# Shaping an antibody Fv against pertussis toxin subunit 5

The surface in question on pertussis toxin subunit 5, from Bordetella pertussis, is a patch of beta strands and adjoining loops, with a mix of charged, polar and hydrophobic residues.

Target sequence: GLPTHLYKNFTVQELALKLKGKNQEFCLTAFMSGRSLVRACLSDAGHEHDTWFDTMLGFAISAYALKSRIALTVEDSPYPGTPGDLLELQICPLNGYCE

Starting Fv: VH: EVQLVESGGGLVQPGGSLRLSCAASGFIFKYFQMNWVRQAPGKGLEWVGEILNDFYGYTTHYAESVKGRFTISRDDSKNSLYLQMNSLKTEDTAVYYCARFGGLIGGSSSEWFKSAPWGQGTTVTVSS VL: DIVMTQTPLSLSVTPGQPASISCKSSQSLVTPDGVTFLNWVLQKPGQSPQRLIYEVSNRSSGVPDRFSGSGSGTDFTLKISRVEAEDVGVYYCMQKLTPPTFGQGTKLEIK

In silico complex, binder last:
């Protein structure tokens, strides 16, 4: 499979939700120290019978609105310039950092 | 390919003014803070200043040697970075570089997202 | 401001031999985000600077694996396992905390 990476202490700068065919997809762009960034998306495909997509979107919206630091696990995209697949999302401690 | 191209250098008398430009291409310019660095003849590299992205309010910071005389600005719609230099002194004579002091661009296997480009430089000479 | 001190300031090396450059900072370069903002930059004769190593030990794209960076806290080292003719130039360590600062530079020449 493609590499997965854990990115700690990033802040969500952009969050977008769109419809792709019948599926919803949200994408985030997050920054650390104004220099490093990560882009990742999550689709609701394969989650027709659970709340995973909605739960993750809720986490992402909360992190964006509160300007919280996050940690995220992303599977890299094989295509140049395309976002990776968001696998996990954690909101870091309030006024603190993920370890 | 990620590129930065400086322009606007030249010969100017002490007390004069000059405006440098830096054209960026090959990356999403608006996401990145940008820097100016200079190098006097025969000397090492000296950081001049930075400008942050829109998320951080386009905040600028300057080296003490240029504070109050130099102003950094950017136009994200034109992928351009600027350095306005006023009250120039002979010690401002240098090659001026724009630079993105690179960082990780995660989420893609492409290595070209991880570059940290410097421009080729533009020469400013301040002499009477 | 964080002072970056490089040793040596000049190096003359026989091709094929190793080289090592030390860089010491006046205070820790580890950010609260857990990143150590120490880069190495090479300026070849007549050229603009180019990044070699970022965040202590990561090689930039296109940099040969004979270049390696190491260190932590305030003490950092750039090593070239086998110096080649194209390695000549001035090597700078650089920290990216506010405000960014550079070491004095280390000029590498071939004997």

Numbering runs sequentially along each chain, without an antibody numbering scheme. All structures and binding effects here are inferred by computation, and none is measured. Each candidate is built on the best design so far, called the reference, and compared with it.

## The binding loops

Where heavy-chain tyrosine 31 to methionine, heavy-chain glycine 103 to asparagine and light-chain proline 32 to tyrosine are combined, predicted affinity slips. These edits span CDR-H1, CDR-H3 and CDR-L1. Neither this candidate nor the starting Fv can be placed reliably on the target, so contacts offer no explanation.

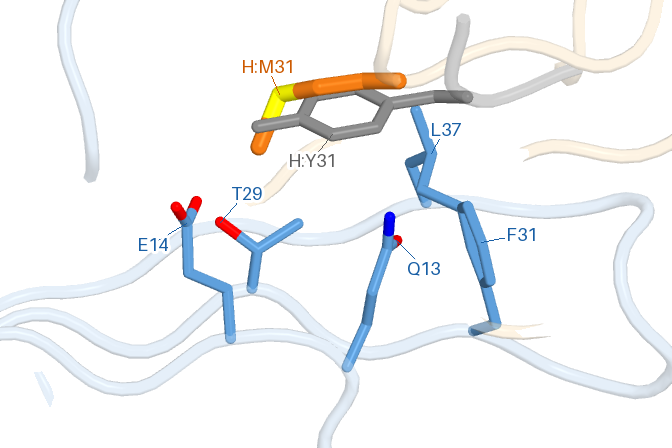
Heavy-chain tyrosine 31 to methionine, old side chain gray and new orange, with target Gln13, Glu14, Thr29, Phe31 and Leu37 in blue. Here and below, any dashes link polar atoms that lie close in one sampled model; a bond that most other predictions lack is treated as absent in the text.

Introduce heavy-chain glutamine 33 to arginine, phenylalanine 55 to histidine and leucine 104 to aspartate, and you get a predicted decline in binding. Each heavy-chain CDR takes one edit. Trading two hydrophobic side chains for polar ones may be costly, but the placement remains uncertain.

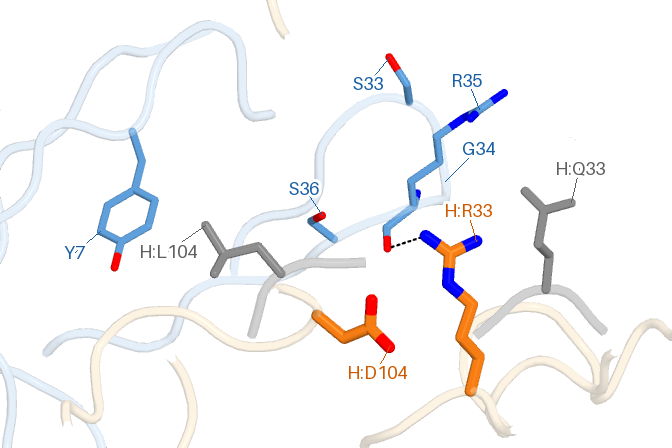
Heavy-chain leucine 104 to aspartate and glutamine 33 to arginine, with target Tyr7 and Ser33 through Ser36.

With heavy-chain glycine 102 to threonine and isoleucine 105 to proline, modelled engagement likely remains steady. Both edits should restrict the CDR-H3 backbone, yet no dependable binding arrangement emerges. The starting Fv is still the reference.

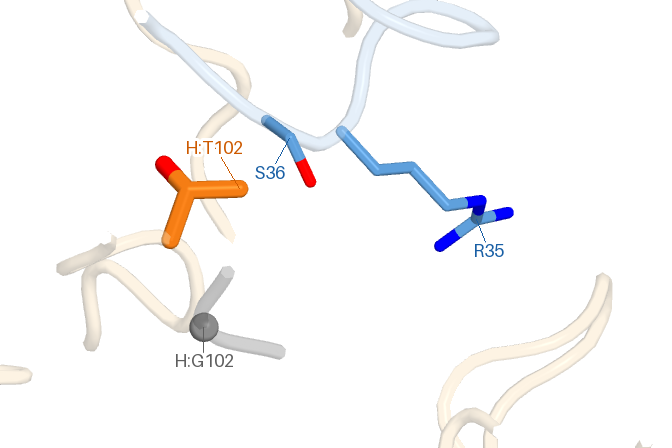
Heavy-chain glycine 102 to threonine, with target Arg35 and Ser36.

## Around target Gly34 and Ser77

For heavy-chain phenylalanine 32 to isoleucine and glutamine 33 to threonine, predicted binding is higher. The Fv now has a credible placement: in CDR-H1, Thr33 hydrogen-bonds to the backbone of target Gly34, while Ile32 grazes target Leu37. The shorter polar side chain may fit this turn better, though the two edits cannot be separated. This candidate becomes the reference.

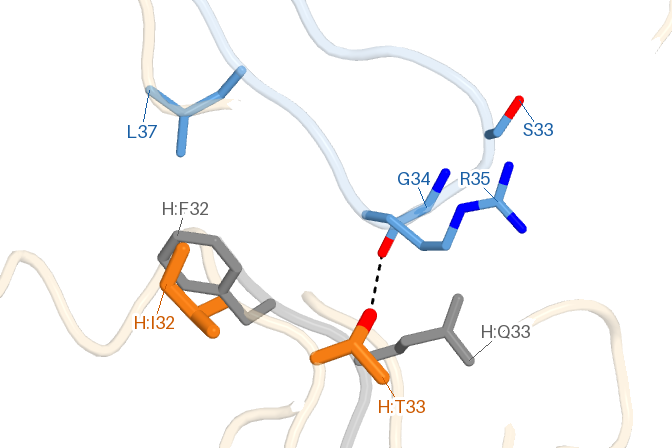
Heavy-chain glutamine 33 to threonine and phenylalanine 32 to isoleucine, with target Gly34, Arg35 and Leu37.

Changing heavy-chain glycine 102 to threonine and serine 109 to glycine has essentially no effect on predicted binding. In the reference, Gly102 brushes target Arg35, and Ser109 bonds to the backbone of target Ser77 through both its backbone and its hydroxyl. The candidate's placement is too uncertain to tell what survives, and the edits are dropped.

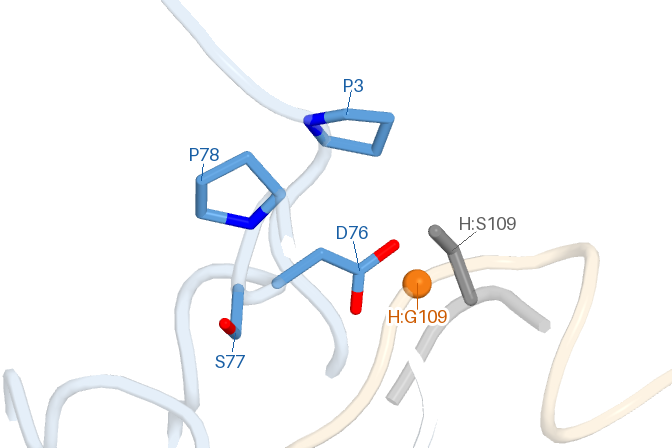
Heavy-chain serine 109 to glycine, with target Asp76, Ser77 and Pro78.

It seems that the candidate with heavy-chain threonine 33 to glutamate, leucine 52 to glutamate and serine 109 to glycine binds about as strongly as the reference in the prediction. Glu33 trades the bond to target Gly34 for packing and a salt bridge with target Arg35. Gly109 has no hydroxyl but makes backbone bonds with target Ser77 and Tyr79, and position 52 has no lasting contact either way. The added contacts bring no net benefit, so the reference stands.

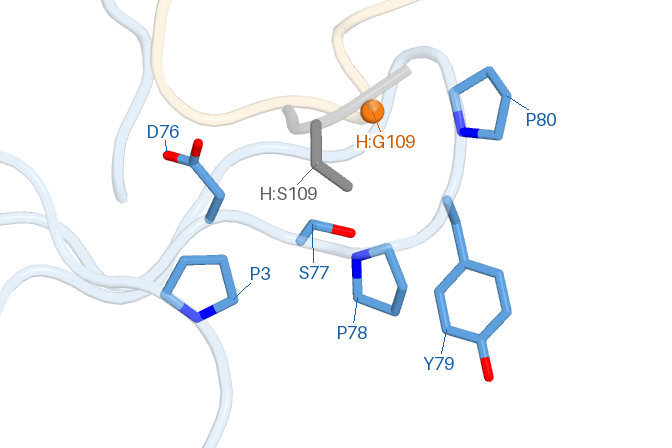
Heavy-chain serine 109 to glycine, with target Asp76 through Pro80.

## Along target Arg35 to Leu37

Where heavy-chain glycine 103 to isoleucine is paired with isoleucine 105 to proline, computed affinity slips. In the reference, Gly103 skims target Arg35 and Ser36, and Ile105 rests against target Leu37. The candidate has no trustworthy placement and is set aside. Proline lacks a backbone NH and may sit badly in a loop running beside a strand, but either edit could contribute.

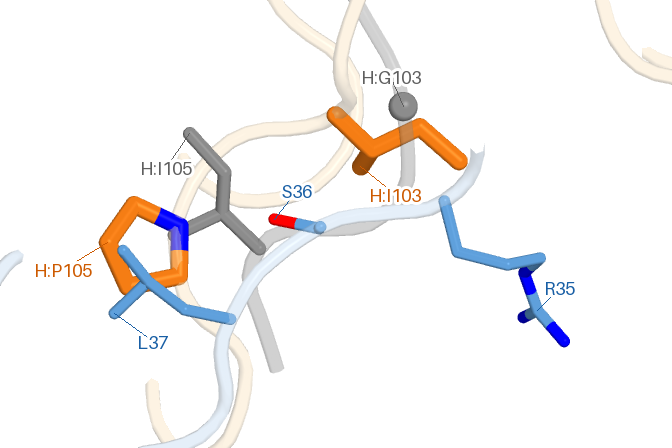
Heavy-chain glycine 103 to isoleucine and isoleucine 105 to proline, with target Arg35, Ser36 and Leu37.

Introduce heavy-chain isoleucine 32 to phenylalanine, leucine 52 to glutamate and glycine 103 to isoleucine, plus light-chain lysine 96 to leucine, and you get a slight predicted improvement. The restored Phe32 sits more fully against target Leu37, and Ile103 forms backbone hydrogen bonds with target Arg35 and Leu37. In CDR-L3, Leu96 keeps its backbone bond to target Arg35 and adds packing, while removing a positive charge that may have repelled the arginine. Glu52 still finds no steady partner.

Hydrogen bonds from heavy-chain Thr33, Leu104 and Gly106 are lost, perhaps explaining why the gain is small. All four edits carry forward.

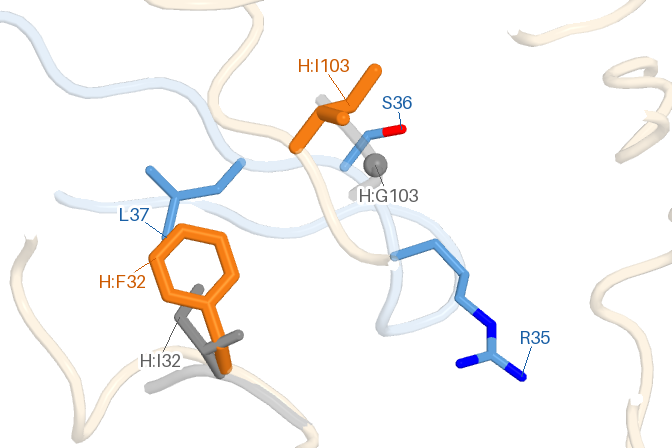
Heavy-chain glycine 103 to isoleucine and isoleucine 32 to phenylalanine, the old binder overlaid on the new pose, with target Arg35, Ser36 and Leu37.

## Target Arg39 and the loop around Gly81

With heavy-chain glycine 102 to glutamate and serine 108 to tyrosine, plus light-chain proline 32 to tyrosine, modelled engagement likely intensifies. Ser108 had bonded to the backbone of target Gly81; the tyrosine instead spreads across target Arg39, Gly81, Thr82 and Pro83. Glu102 only brushes target Arg35, and light-chain Tyr32 lies against target Tyr97, as the proline did.

Heavy-chain Gly106 gains backbone bonds to target Leu37 and Arg39, although heavy-chain Ile103 loses its bond to that leucine. The broader packing may help, but no single edit can take the credit. This is the new reference.

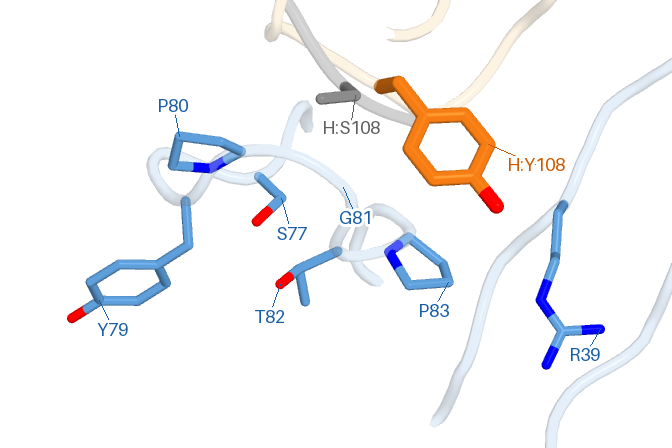
Heavy-chain serine 108 to tyrosine, with target Arg39, Gly81, Thr82 and Pro83.

For heavy-chain threonine 33 to glutamate, isoleucine 105 to proline and tyrosine 108 to serine, predicted binding is lower. Glu33 gains a backbone bond with target Gly34 and a salt bridge with target Arg35. Pro105 exchanges packing against target Leu37 for a backbone bond to target Tyr7, and Ser108 bonds to the target backbone from Thr82 to Gly84.

However, the Fv shifts. Heavy-chain Tyr31 loses its hydrogen bonds to target Thr29 and Arg39, and heavy-chain Glu50 its salt bridge with target Arg35. Those losses plausibly outweigh the gains, and the reference stays.

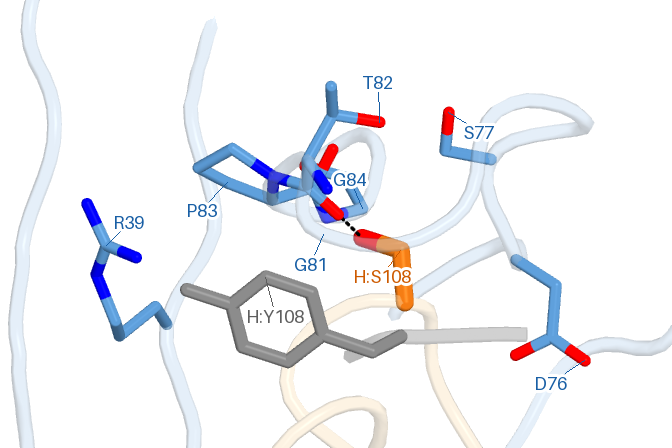
Heavy-chain tyrosine 108 to serine, with target Ser77, Thr82, Pro83 and Gly84.

Changing heavy-chain tyrosine 56 to methionine and tyrosine 108 to glycine weakens predicted binding. In CDR-H2, Met56 still meets target Phe31 but no longer covers target Ser33 and Gly34. Gly108 replaces the ring's broad packing with backbone bonds to target Gly81 and Thr82. Reduced coverage or a floppier loop could be responsible, and neither edit is kept.

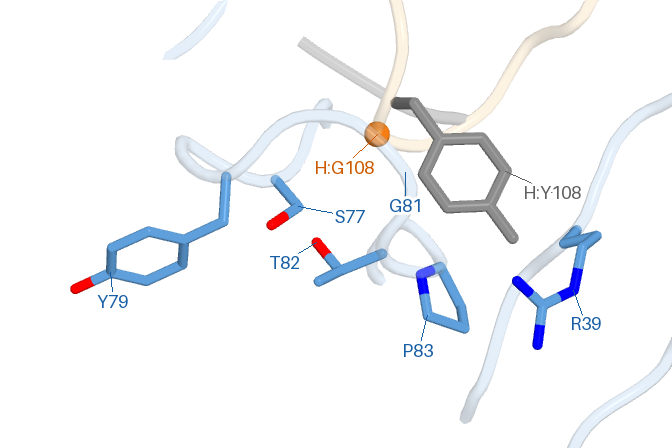
Heavy-chain tyrosine 108 to glycine, with target Arg39, Gly81, Thr82 and Pro83.

The candidate with heavy-chain tyrosine 56 to leucine, glycine 106 to leucine, tyrosine 108 to glycine and serine 110 to glycine seems, as modelled, to bind less strongly than the reference. Leu56, like methionine, retains only target Phe31. Leu106 gives up its backbone bonds with target Leu37 and Arg39 and takes over the patch Tyr108 covered. Gly108 bonds to target Tyr7, while position 110 remains without a steady partner.

The Fv shifts here too, and heavy-chain Glu50 loses its salt bridge. Filling that patch may not compensate for lost backbone pairing. The reference is unchanged.

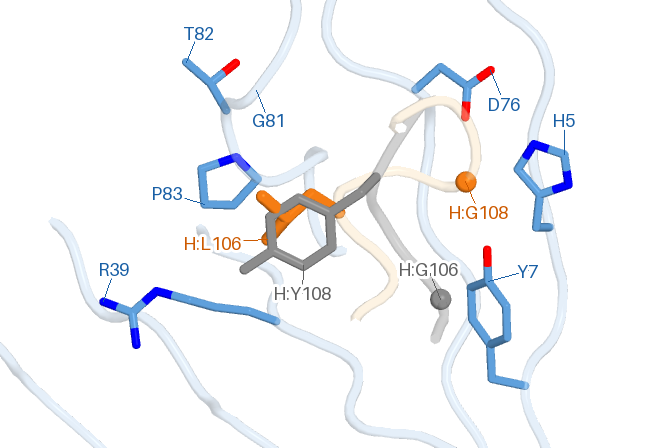
Heavy-chain glycine 106 to leucine and tyrosine 108 to glycine, the old binder overlaid on the new pose, with target Tyr7, Arg39 and Gly81 through Pro83.

Where heavy-chain threonine 33 to glutamate is paired with tyrosine 108 to serine, predicted affinity climbs sharply. Thr33 scarcely reached target Gly34; Glu33 pairs with its backbone and forms a salt bridge with target Arg35, which heavy-chain Glu50 also holds. Ser108 gives up the ring's packing and bonds to the backbone of target Tyr79. Nearby, heavy-chain Gly107 gains a backbone bond with target Ser77, and heavy-chain Phe113 settles against target Gly81. Both edits carry forward, their individual shares unknown.

The earlier candidate with this same pair differs only by heavy-chain Pro105, so proline is what spoils that combination. Since Ile105 loses its packing against target Leu37 here as well, backbone geometry is the likelier cause.

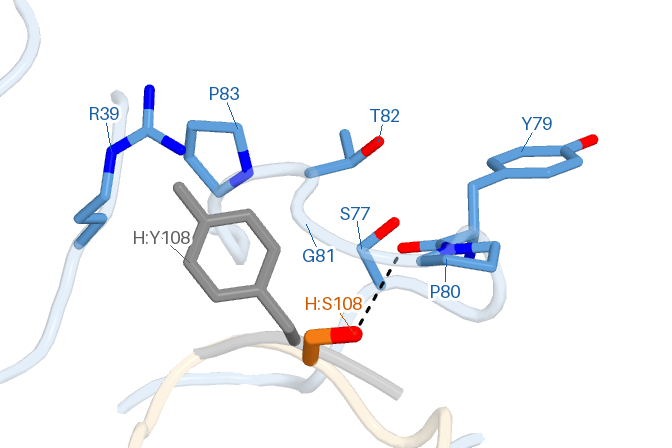
Heavy-chain tyrosine 108 to serine, with target Ser77, Tyr79, Pro80 and Gly81.

## Target Glu14 and the base of CDR-H3

Introduce heavy-chain lysine 30 to valine and phenylalanine 101 to asparagine, and you get a steep predicted decline in binding. Valine cannot reproduce Lys30's salt bridge with target Glu14. Phe101 only grazes target Arg35, but its ring might support CDR-H3 from within. The candidate cannot be placed reliably, either loss could be responsible, and both edits are dropped.

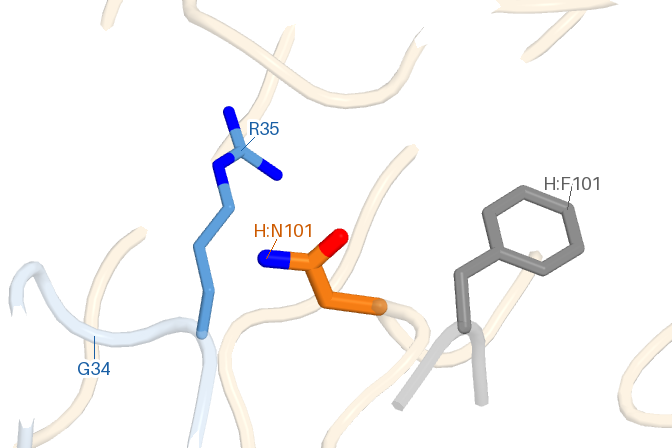
Heavy-chain phenylalanine 101 to asparagine, with target Gly34 and Arg35.

## The whole interface

The best design overall is the reference that pairs heavy-chain Glu33 with the restored Ser108, and it is predicted to bind far better than the starting Fv. Its net changes are heavy-chain Glu33, Glu52, Glu102 and Ile103, and light-chain Tyr32 and Leu96.

Final Fv: VH: EVQLVESGGGLVQPGGSLRLSCAASGFIFKYFEMNWVRQAPGKGLEWVGEIENDFYGYTTHYAESVKGRFTISRDDSKNSLYLQMNSLKTEDTAVYYCARFEILIGGSSSEWFKSAPWGQGTTVTVSS VL: DIVMTQTPLSLSVTPGQPASISCKSSQSLVTYDGVTFLNWVLQKPGQSPQRLIYEVSNRSSGVPDRFSGSGSGTDFTLKISRVEAEDVGVYYCMQLLTPPTFGQGTKLEIK

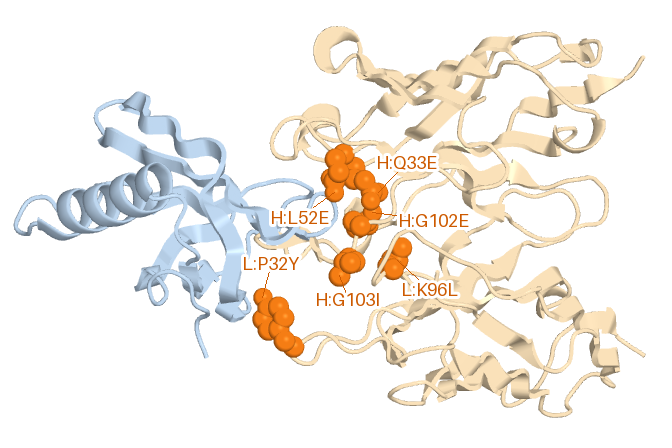
The final complex, target pale blue and binder pale orange, with side chains that differ from the start as orange spheres.

The predictions favor surrounding target Arg35 with acidic side chains at heavy-chain 33 and 50 and nonpolar ones at heavy-chain 103 and light-chain 100. Context matters, since Glu33 also appears in candidates that bring no gain. They also favor heavy-chain Lys30 opposite target Glu14, and aromatics at heavy-chain 31, 32, 55 and 56 over the strands bearing target Phe31 and Leu37.

In CDR-H3, much of the modelled grip comes from backbone. Heavy-chain Ile103, Leu104 and Gly106 pair along target Arg35 to Arg39, while small residues at heavy-chain 107 to 109 bond to the target's Ser77 loop, and heavy-chain Trp112 and Phe113 cover target Pro80.

The clearest thing to avoid in this arrangement is proline at heavy-chain 105. With less certainty, because the edits come in groups, the predictions also disfavor bulk at heavy-chain 106, aliphatic replacements at 56 alongside glycine at 108, and losing Lys30 and Phe101 together.